Student: The target is YafO, an mRNA interferase from Gammaproteobacteria. Its site combines strands, helices and loops, and the binder is a nanobody.

Target: MTARVFLSEGIDWTTPGNEQLVDDFKKYVIDKKLPTSFGRDAPLNRPKDALFAGLFHLHLGDFNRHTFQYHRTSDDWLIYAKGLYDSNMYLLIDVLSPDAHKQSNNIDLVKSYIAIADKFRDTF

Starting nanobody: QLQLVESGGGLVQAGGSMRLSCAASGTISNYIVGWHRQAPGKQRELVARIDGGDTYYDDSVKGRFTISRDNTKNTVYLQMNSLKVEDTAVYYCAAVFNDGDKPGRFKIYWGQGTQVTVSS

Predicted structure:
């Protein structure tokens, strides 16, 4: 099944920066191309319910193309979810910038992402 | 604003067959359409989904249920064979718009549901 990308209602995806991010994310999951702006892509696992909701954080930056993806770390993150029934379905949820590590400690914020992801994963 | 209306539910004996219909108020060819069910006291769960030519089935219904689409009638069907008592639930259809290559807002349209009761 071909990958599909959806956008949450919670942020304005039409700003120039976010439009580029969305286009880059399409290339990343559909065309399997790693943009130099994309770094570590890992589950969001705190709290544990974030992991069960299928949440991920993708580090954003201006990385050296010779650095392996998992070593490309930043404090600016794209938060997204994968589908439950189809891991080729993606929902872009939020951009945490600046200080993403600090922001991710806000439990109420992460709970809001969990609720969004759960609703998406009821269908996908 | 897409509207969905389910029909075809009712009472059926275990081992029997039934076909549910989900009629849409407009063109559904660009929608991902799914059937969900909710048994009393349980969470709603995805049963089957159709996305263009691709189908998905929950393991509990594989080989027994078939989802199909008739774009000329703007209708999605769920053919249910070899029905079991545990298939008893309210069945809902749901649709999400998908315009191909362009990412769109995630928006689910739900029907009102149709009751399926399987008696032993």
């Amino acid at each position: 099944m071909t990958a599909r990308v959806f956008l949450s209602e919670g942020i304005d995806w039409t700003t120039p920066g976010n439009e580029q991010l969305v286009d880059d994310f399409k290339k990343y999951v559909i065309d399997k191309k790693l943009p130099t702006s994309f770094g570590r892509d890992a589950p969001l696992n705190r709290p544990k319910d974030a992991l069960f909701a299928g949440l991920f954080h993708l580090h954003l930056g201006d990385f050296n193309r010779h650095t392996f993806q998992y070593h490309r770390t930043s404090d600016d993150w794209l938060i997204y979810a994968k589908g439950l029934y189809d891991s080729n379905m993606y929902l872009l949820i939020d951009v945490l910038s600046p200080d993403a590590h600090k922001q991710s400690n806000n439990i109420d914020l992460v709970k809001s992402y969990i609720a969004i992801a759960d609703k998406f994963r009821d269908t996908f | 604003q897409l509207q969905l209306v389910e029909s075809g539910g009712g009472l059926v004996q275990a081992g029997g067959s039934m076909r549910l219909s989900c009629a849409a108020s407009g063109t559904i060819s660009n929608y991902i359409v799914g059937w969900h069910r909710q048994a009393p006291g349980k969470q709603r769960e995805l049963v089957a989904r159709i996305d263009g030519g691709d189908t998905y089935y929950d393991d509990s219904v594989k080989g027994r249920f078939t989802i199909s689409r008739d774009n000329t009638k703007n209708t999605v069907y769920l053919q249910m064979n070899s029905l079991k008592v545990e298939d008893t639930a309210v069945y809902y259809c749901a649709a999400v718009f998908n315009d191909g290559d362009k990412p769109g807002r995630f928006k689910i349209y739900w029907g009102q549901g149709t009751q399926v009761t399987v008696s032993s």

Tutor: Every structure and outcome here is computed, with no binding measured. Numbering runs sequentially along each chain, not by an antibody scheme. Each trial makes substitutions in the reference, the best nanobody so far.

Student: Is predicted binding gained or reduced with R105I?

Tutor: Gained, by a large margin, and this becomes the reference. In CDR3, R105 hydrogen-bonds to the backbone of target S8 and I11. Isoleucine gives up those bonds, stays against target E9 and reaches L7, while binder F106 picks up target K119. Nonpolar packing seems to suit this spot.

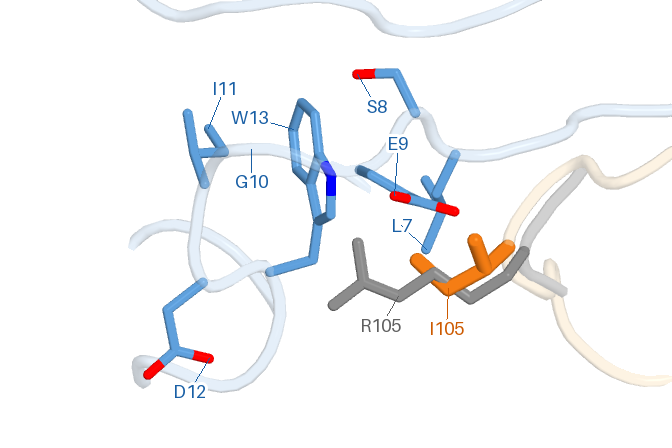
R105I near target L7, S8, E9 and I11, with the old side chain gray, the new one orange and target residues blue. Here and below, any dashes link polar atoms that lie close in one sampled model; a bond that most other predictions lack is treated as absent in the text.

Student: Is binding preserved with N98P and F106L, both in CDR3?

Tutor: No, it's predicted to fall. Proline keeps target R4 but loses F6, and leucine loses target K119 and F124. Binder R49 also lets go of target T123 and F124, although binder R44 gains a salt bridge to target D122. Either substitution could be responsible, and neither is kept.

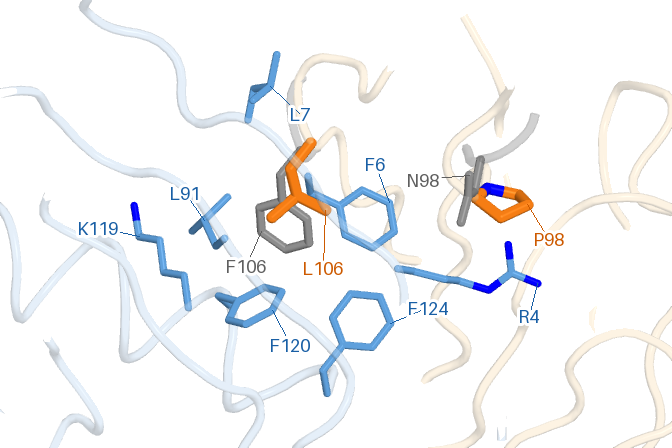
N98P and F106L with target R4, F6, K119, F120 and F124.

Student: Claim: G104V with I105Y, in CDR3, makes a better binder. Agree or disagree?

Tutor: Disagree; it's predicted to be about equal, so the reference stays. Valine adds contact with target F6 and tyrosine with target S8 and W13, while binder F106 loses target L91. Touching more surface brings no clear benefit here.

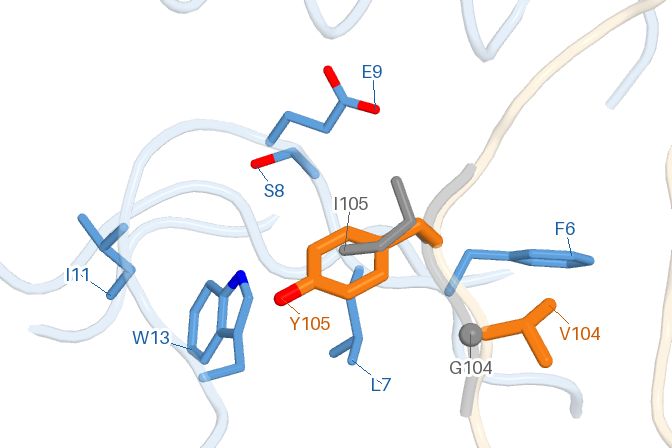
G104V and I105Y with target F6, L7, S8, E9 and W13.

Student: Does T55W bind more poorly than the reference, as my colleague thinks?

Tutor: No, modelled binding is comparable, and T55 stays. This CDR2 threonine has no stable contact, and even bulky tryptophan only grazes target M1, suggesting a peripheral position.

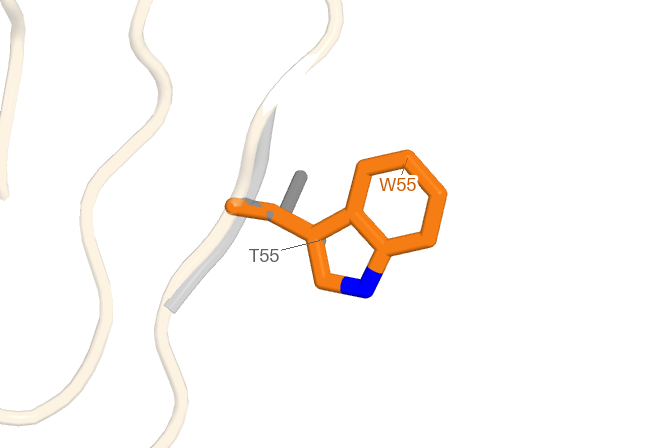
T55W, with no target residue near enough to draw.

Student: Does R49Y with G104Y improve binding?

Tutor: No, it's predicted to bind worse, so both are dropped. In CDR2, R49 trades its salt bridge with target D86 for a tyrosine hydrogen bond and packing against target M1 and M89. Y104 adds nothing to glycine's backbone bond with target L7. Binder H36 gains target T123, but F106 loses target L91 and K119. The lost charge pair or disturbed packing might matter, but neither is isolated.

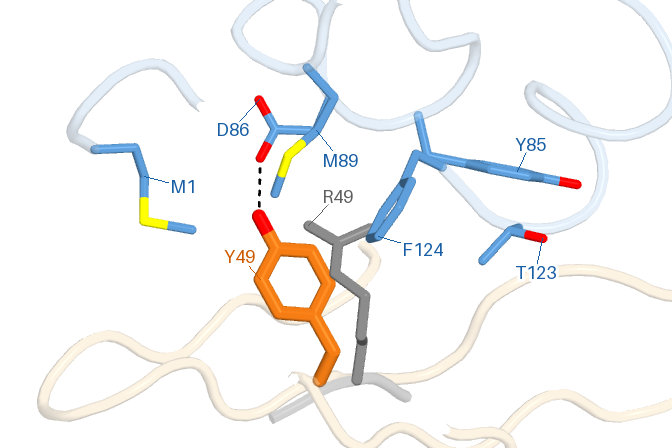
R49Y with target M1, D86, M89 and F124.

Student: Do F106M and I108V, in CDR3, make the nanobody stick better?

Tutor: No, they worsen predicted binding, and the reference stands. Methionine retains target F6, F120 and F124 but loses L91 and K119, perhaps filling the space less well than a flat ring. Binder R49 again loses target T123 and F124. Position 108 only skims the target either way, though its contribution can't be separated.

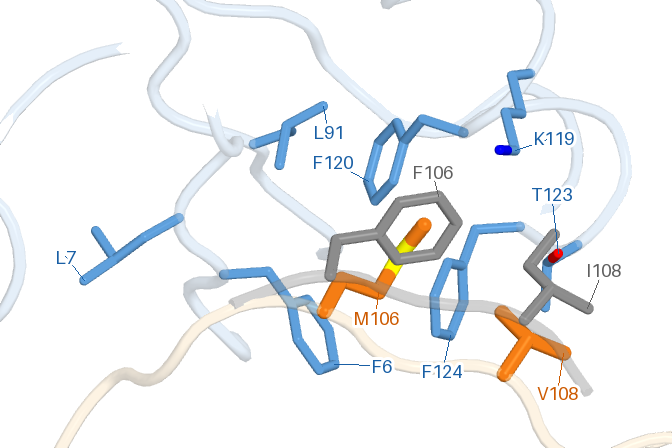
F106M and I108V with target F6, L91, K119, F120, T123 and F124.

Student: With I105K and F106I, is binding gained or reduced?

Tutor: Greatly reduced in the prediction, so neither is kept. The variant has no reliable placement on the target, leaving no new contacts to interpret. Putting a charge beside target L7 while removing the ring among the target's phenylalanines plausibly undermines the nonpolar interface.

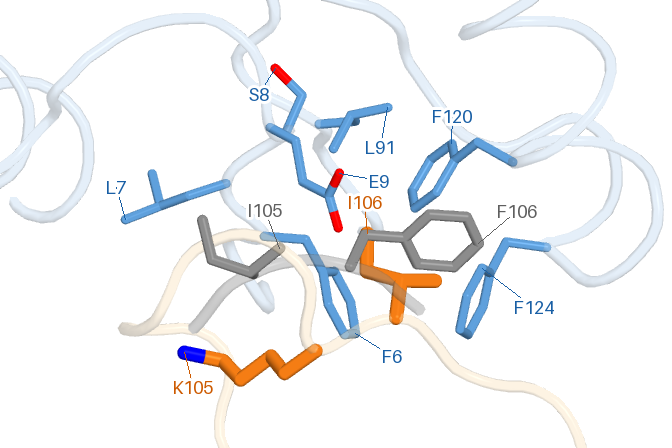
I105K and F106I with target F6, L7, E9, F120 and F124.

Student: Is binding preserved with Y56F and G104T?

Tutor: Preserved and improved, as modelled, and both enter the reference. Either ring at CDR2 position 56 rests against target Y85, and threonine keeps glycine's backbone bond to target L7. These unchanged contacts don't explain the gain.

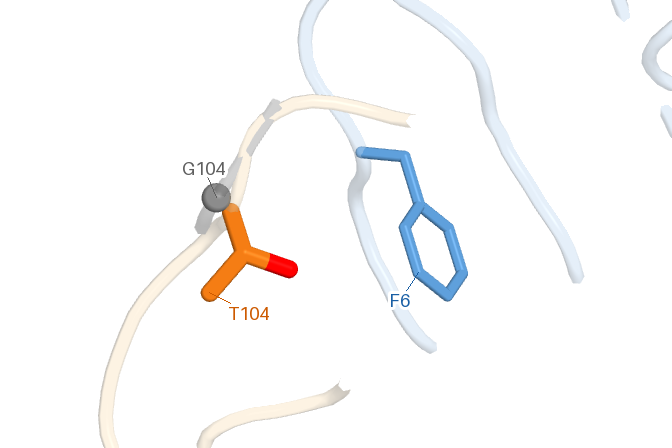
G104T beside target F6.

Student: Claim: T104E with I105Y beats the reference. Agree or disagree?

Tutor: Disagree; it's expected to bind worse, so both are dropped. The backbone bond to target L7 survives and tyrosine again reaches target S8 and W13, but binder N98 loses target R4. Tyrosine is tolerated alongside V104, which casts suspicion on replacing threonine with glutamate, without proving it.

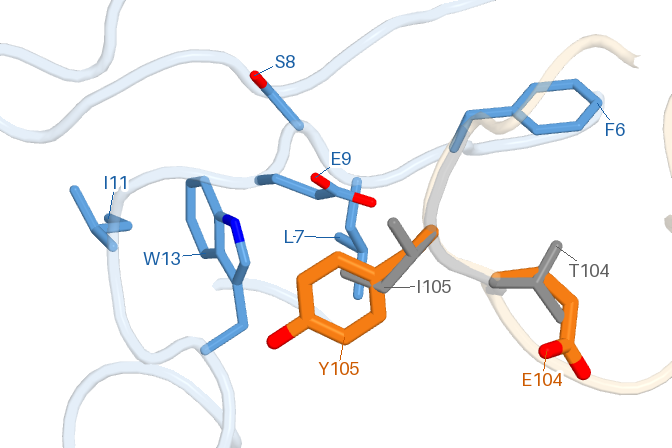
T104E and I105Y with target F6, L7, S8, E9 and W13.

Student: My colleague thinks N98S with I108A binds more poorly. Is that true?

Tutor: No, it's predicted to bind more strongly and becomes the reference. Serine keeps the hydrogen bond to target R4 and lies against F6, while alanine only brushes target T123. Binder L46, V96 and W110 gain interactions with target Y85, T123 and D122, respectively, though R49 loses its bond to target T123 and F56 leaves target Y85. Smaller side chains may let the nanobody settle differently.

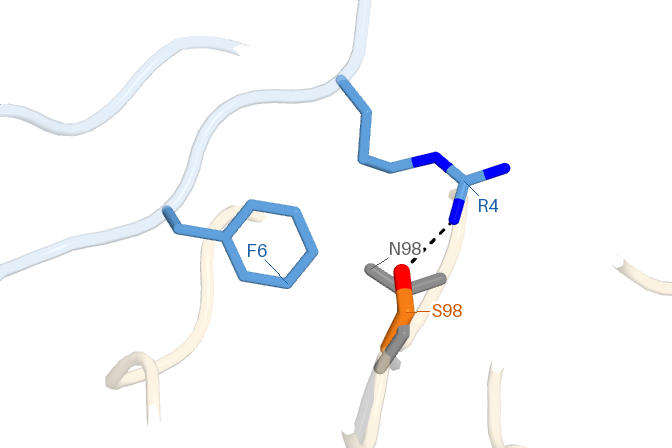
N98S with target R4 and F6.

Student: Does F106Y improve binding?

Tutor: No, computed binding stays about the same, and F106 remains. Tyrosine keeps the ring's packing and adds hydrogen bonds to target T123 and the K119 backbone, while binder H36 loses its bond to target D122. The new bonds may merely offset that loss and the cost of taking a hydroxyl out of water.

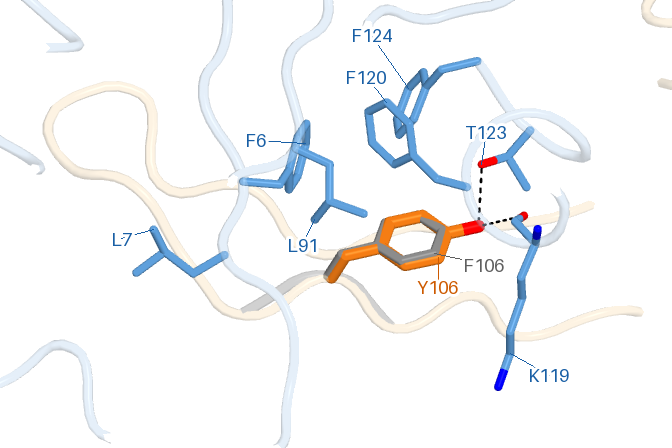
F106Y with target F6, K119, F120, T123 and F124.

Student: Does P103W, in CDR3, make the nanobody stick better?

Tutor: No, it makes predicted binding worse, so proline stays. P103 nestles against target V5, L7, V22 and K26. Tryptophan leaves them all for target E19, probably because it is too large to fit.

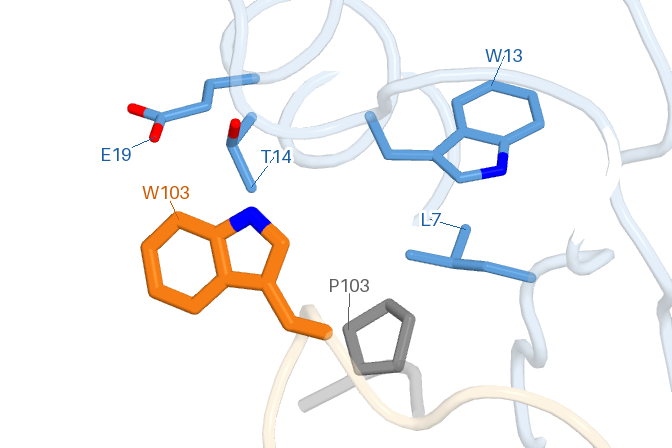
P103W with target L7, W13, T14 and E19, the old binder overlaid on the new pose.

Student: Is binding gained or reduced with F97Y and T104V?

Tutor: Neither; the prediction is about level, so the reference holds. Either ring at CDR3 position 97 only grazes target F6. Valine gains contact with that residue as binder S98 loses it, and a backbone bond from binder G100 to target R4 appears as one from binder D101 to target K26 disappears. These exchanges may cancel.

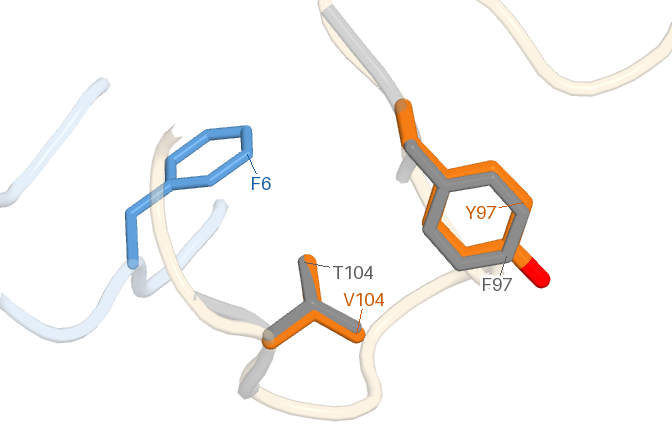
F97Y and T104V around target F6.

Student: Is binding preserved with R49S and S98T?

Tutor: Yes, essentially preserved in the model, though neither is adopted. Serine forfeits the salt bridge to target D86, and threonine lies against target R4 and F6 without serine's hydrogen bond. The same backbone bonds swap as in the previous trial. The salt bridge appears dispensable, at least alongside T98.

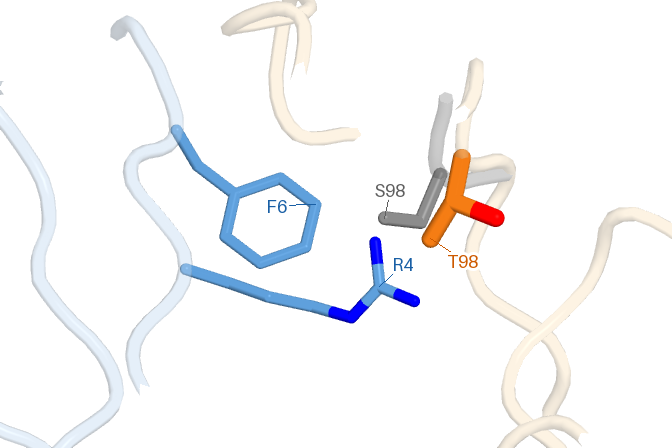
S98T with target R4 and F6.

Student: Claim: P103I is a better binder than the reference. Agree or disagree?

Tutor: Disagree; it's predicted to bind worse and is dropped. Isoleucine touches the same target V5, L7, V22 and K26, so contacts don't explain the decline. Proline's constrained backbone may help shape the loop.

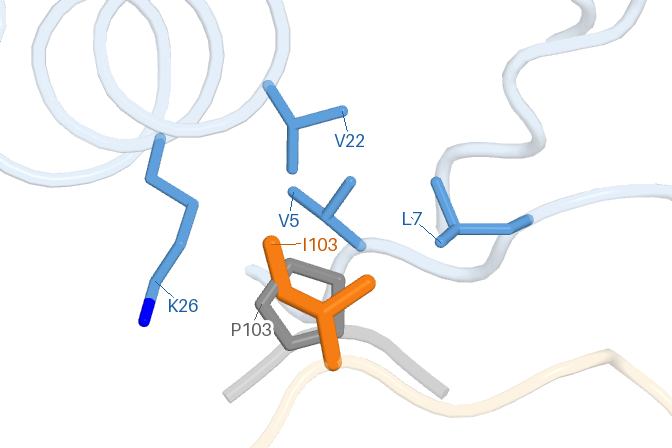
P103I with target V5, L7, V22 and K26.

Student: Which design comes out best overall?

Tutor: The one carrying Y56F, N98S, G104T, R105I and I108A. It is predicted to bind far better than the start, with a confidently modelled interface.

Its sequence: QLQLVESGGGLVQAGGSMRLSCAASGTISNYIVGWHRQAPGKQRELVARIDGGDTFYDDSVKGRFTISRDNTKNTVYLQMNSLKVEDTAVYYCAAVFSDGDKPTIFKAYWGQGTQVTVSS

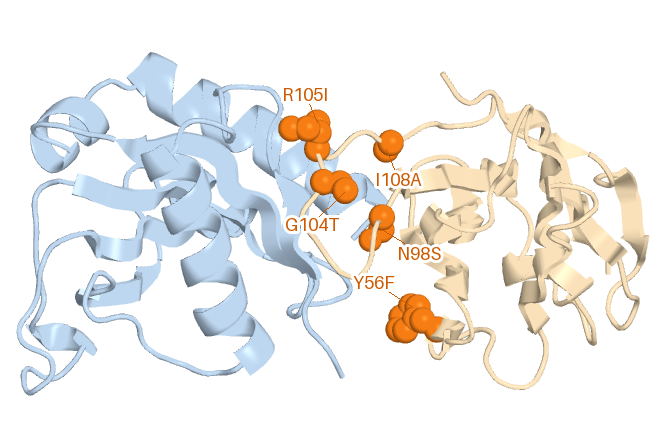
The final complex, with the target pale blue, the binder pale orange and side chains that differ from the start as orange spheres.

Student: What does this target want from a binder?

Tutor: The predictions favor a CDR3 that bonds to the backbone of target L7 through positions 104 and 106, with nonpolar packing around it. That means proline at 103, isoleucine at 105, and phenylalanine or tyrosine at 106 among target F6, F120 and F124. They also favor binder F56 with T104, and small S98 with A108, though only as pairs.

They disfavor tryptophan or isoleucine at 103, and every combination tried that removes the ring at 106 or puts glutamate or tyrosine at 104. Extra contacts alone don't reliably improve predicted binding.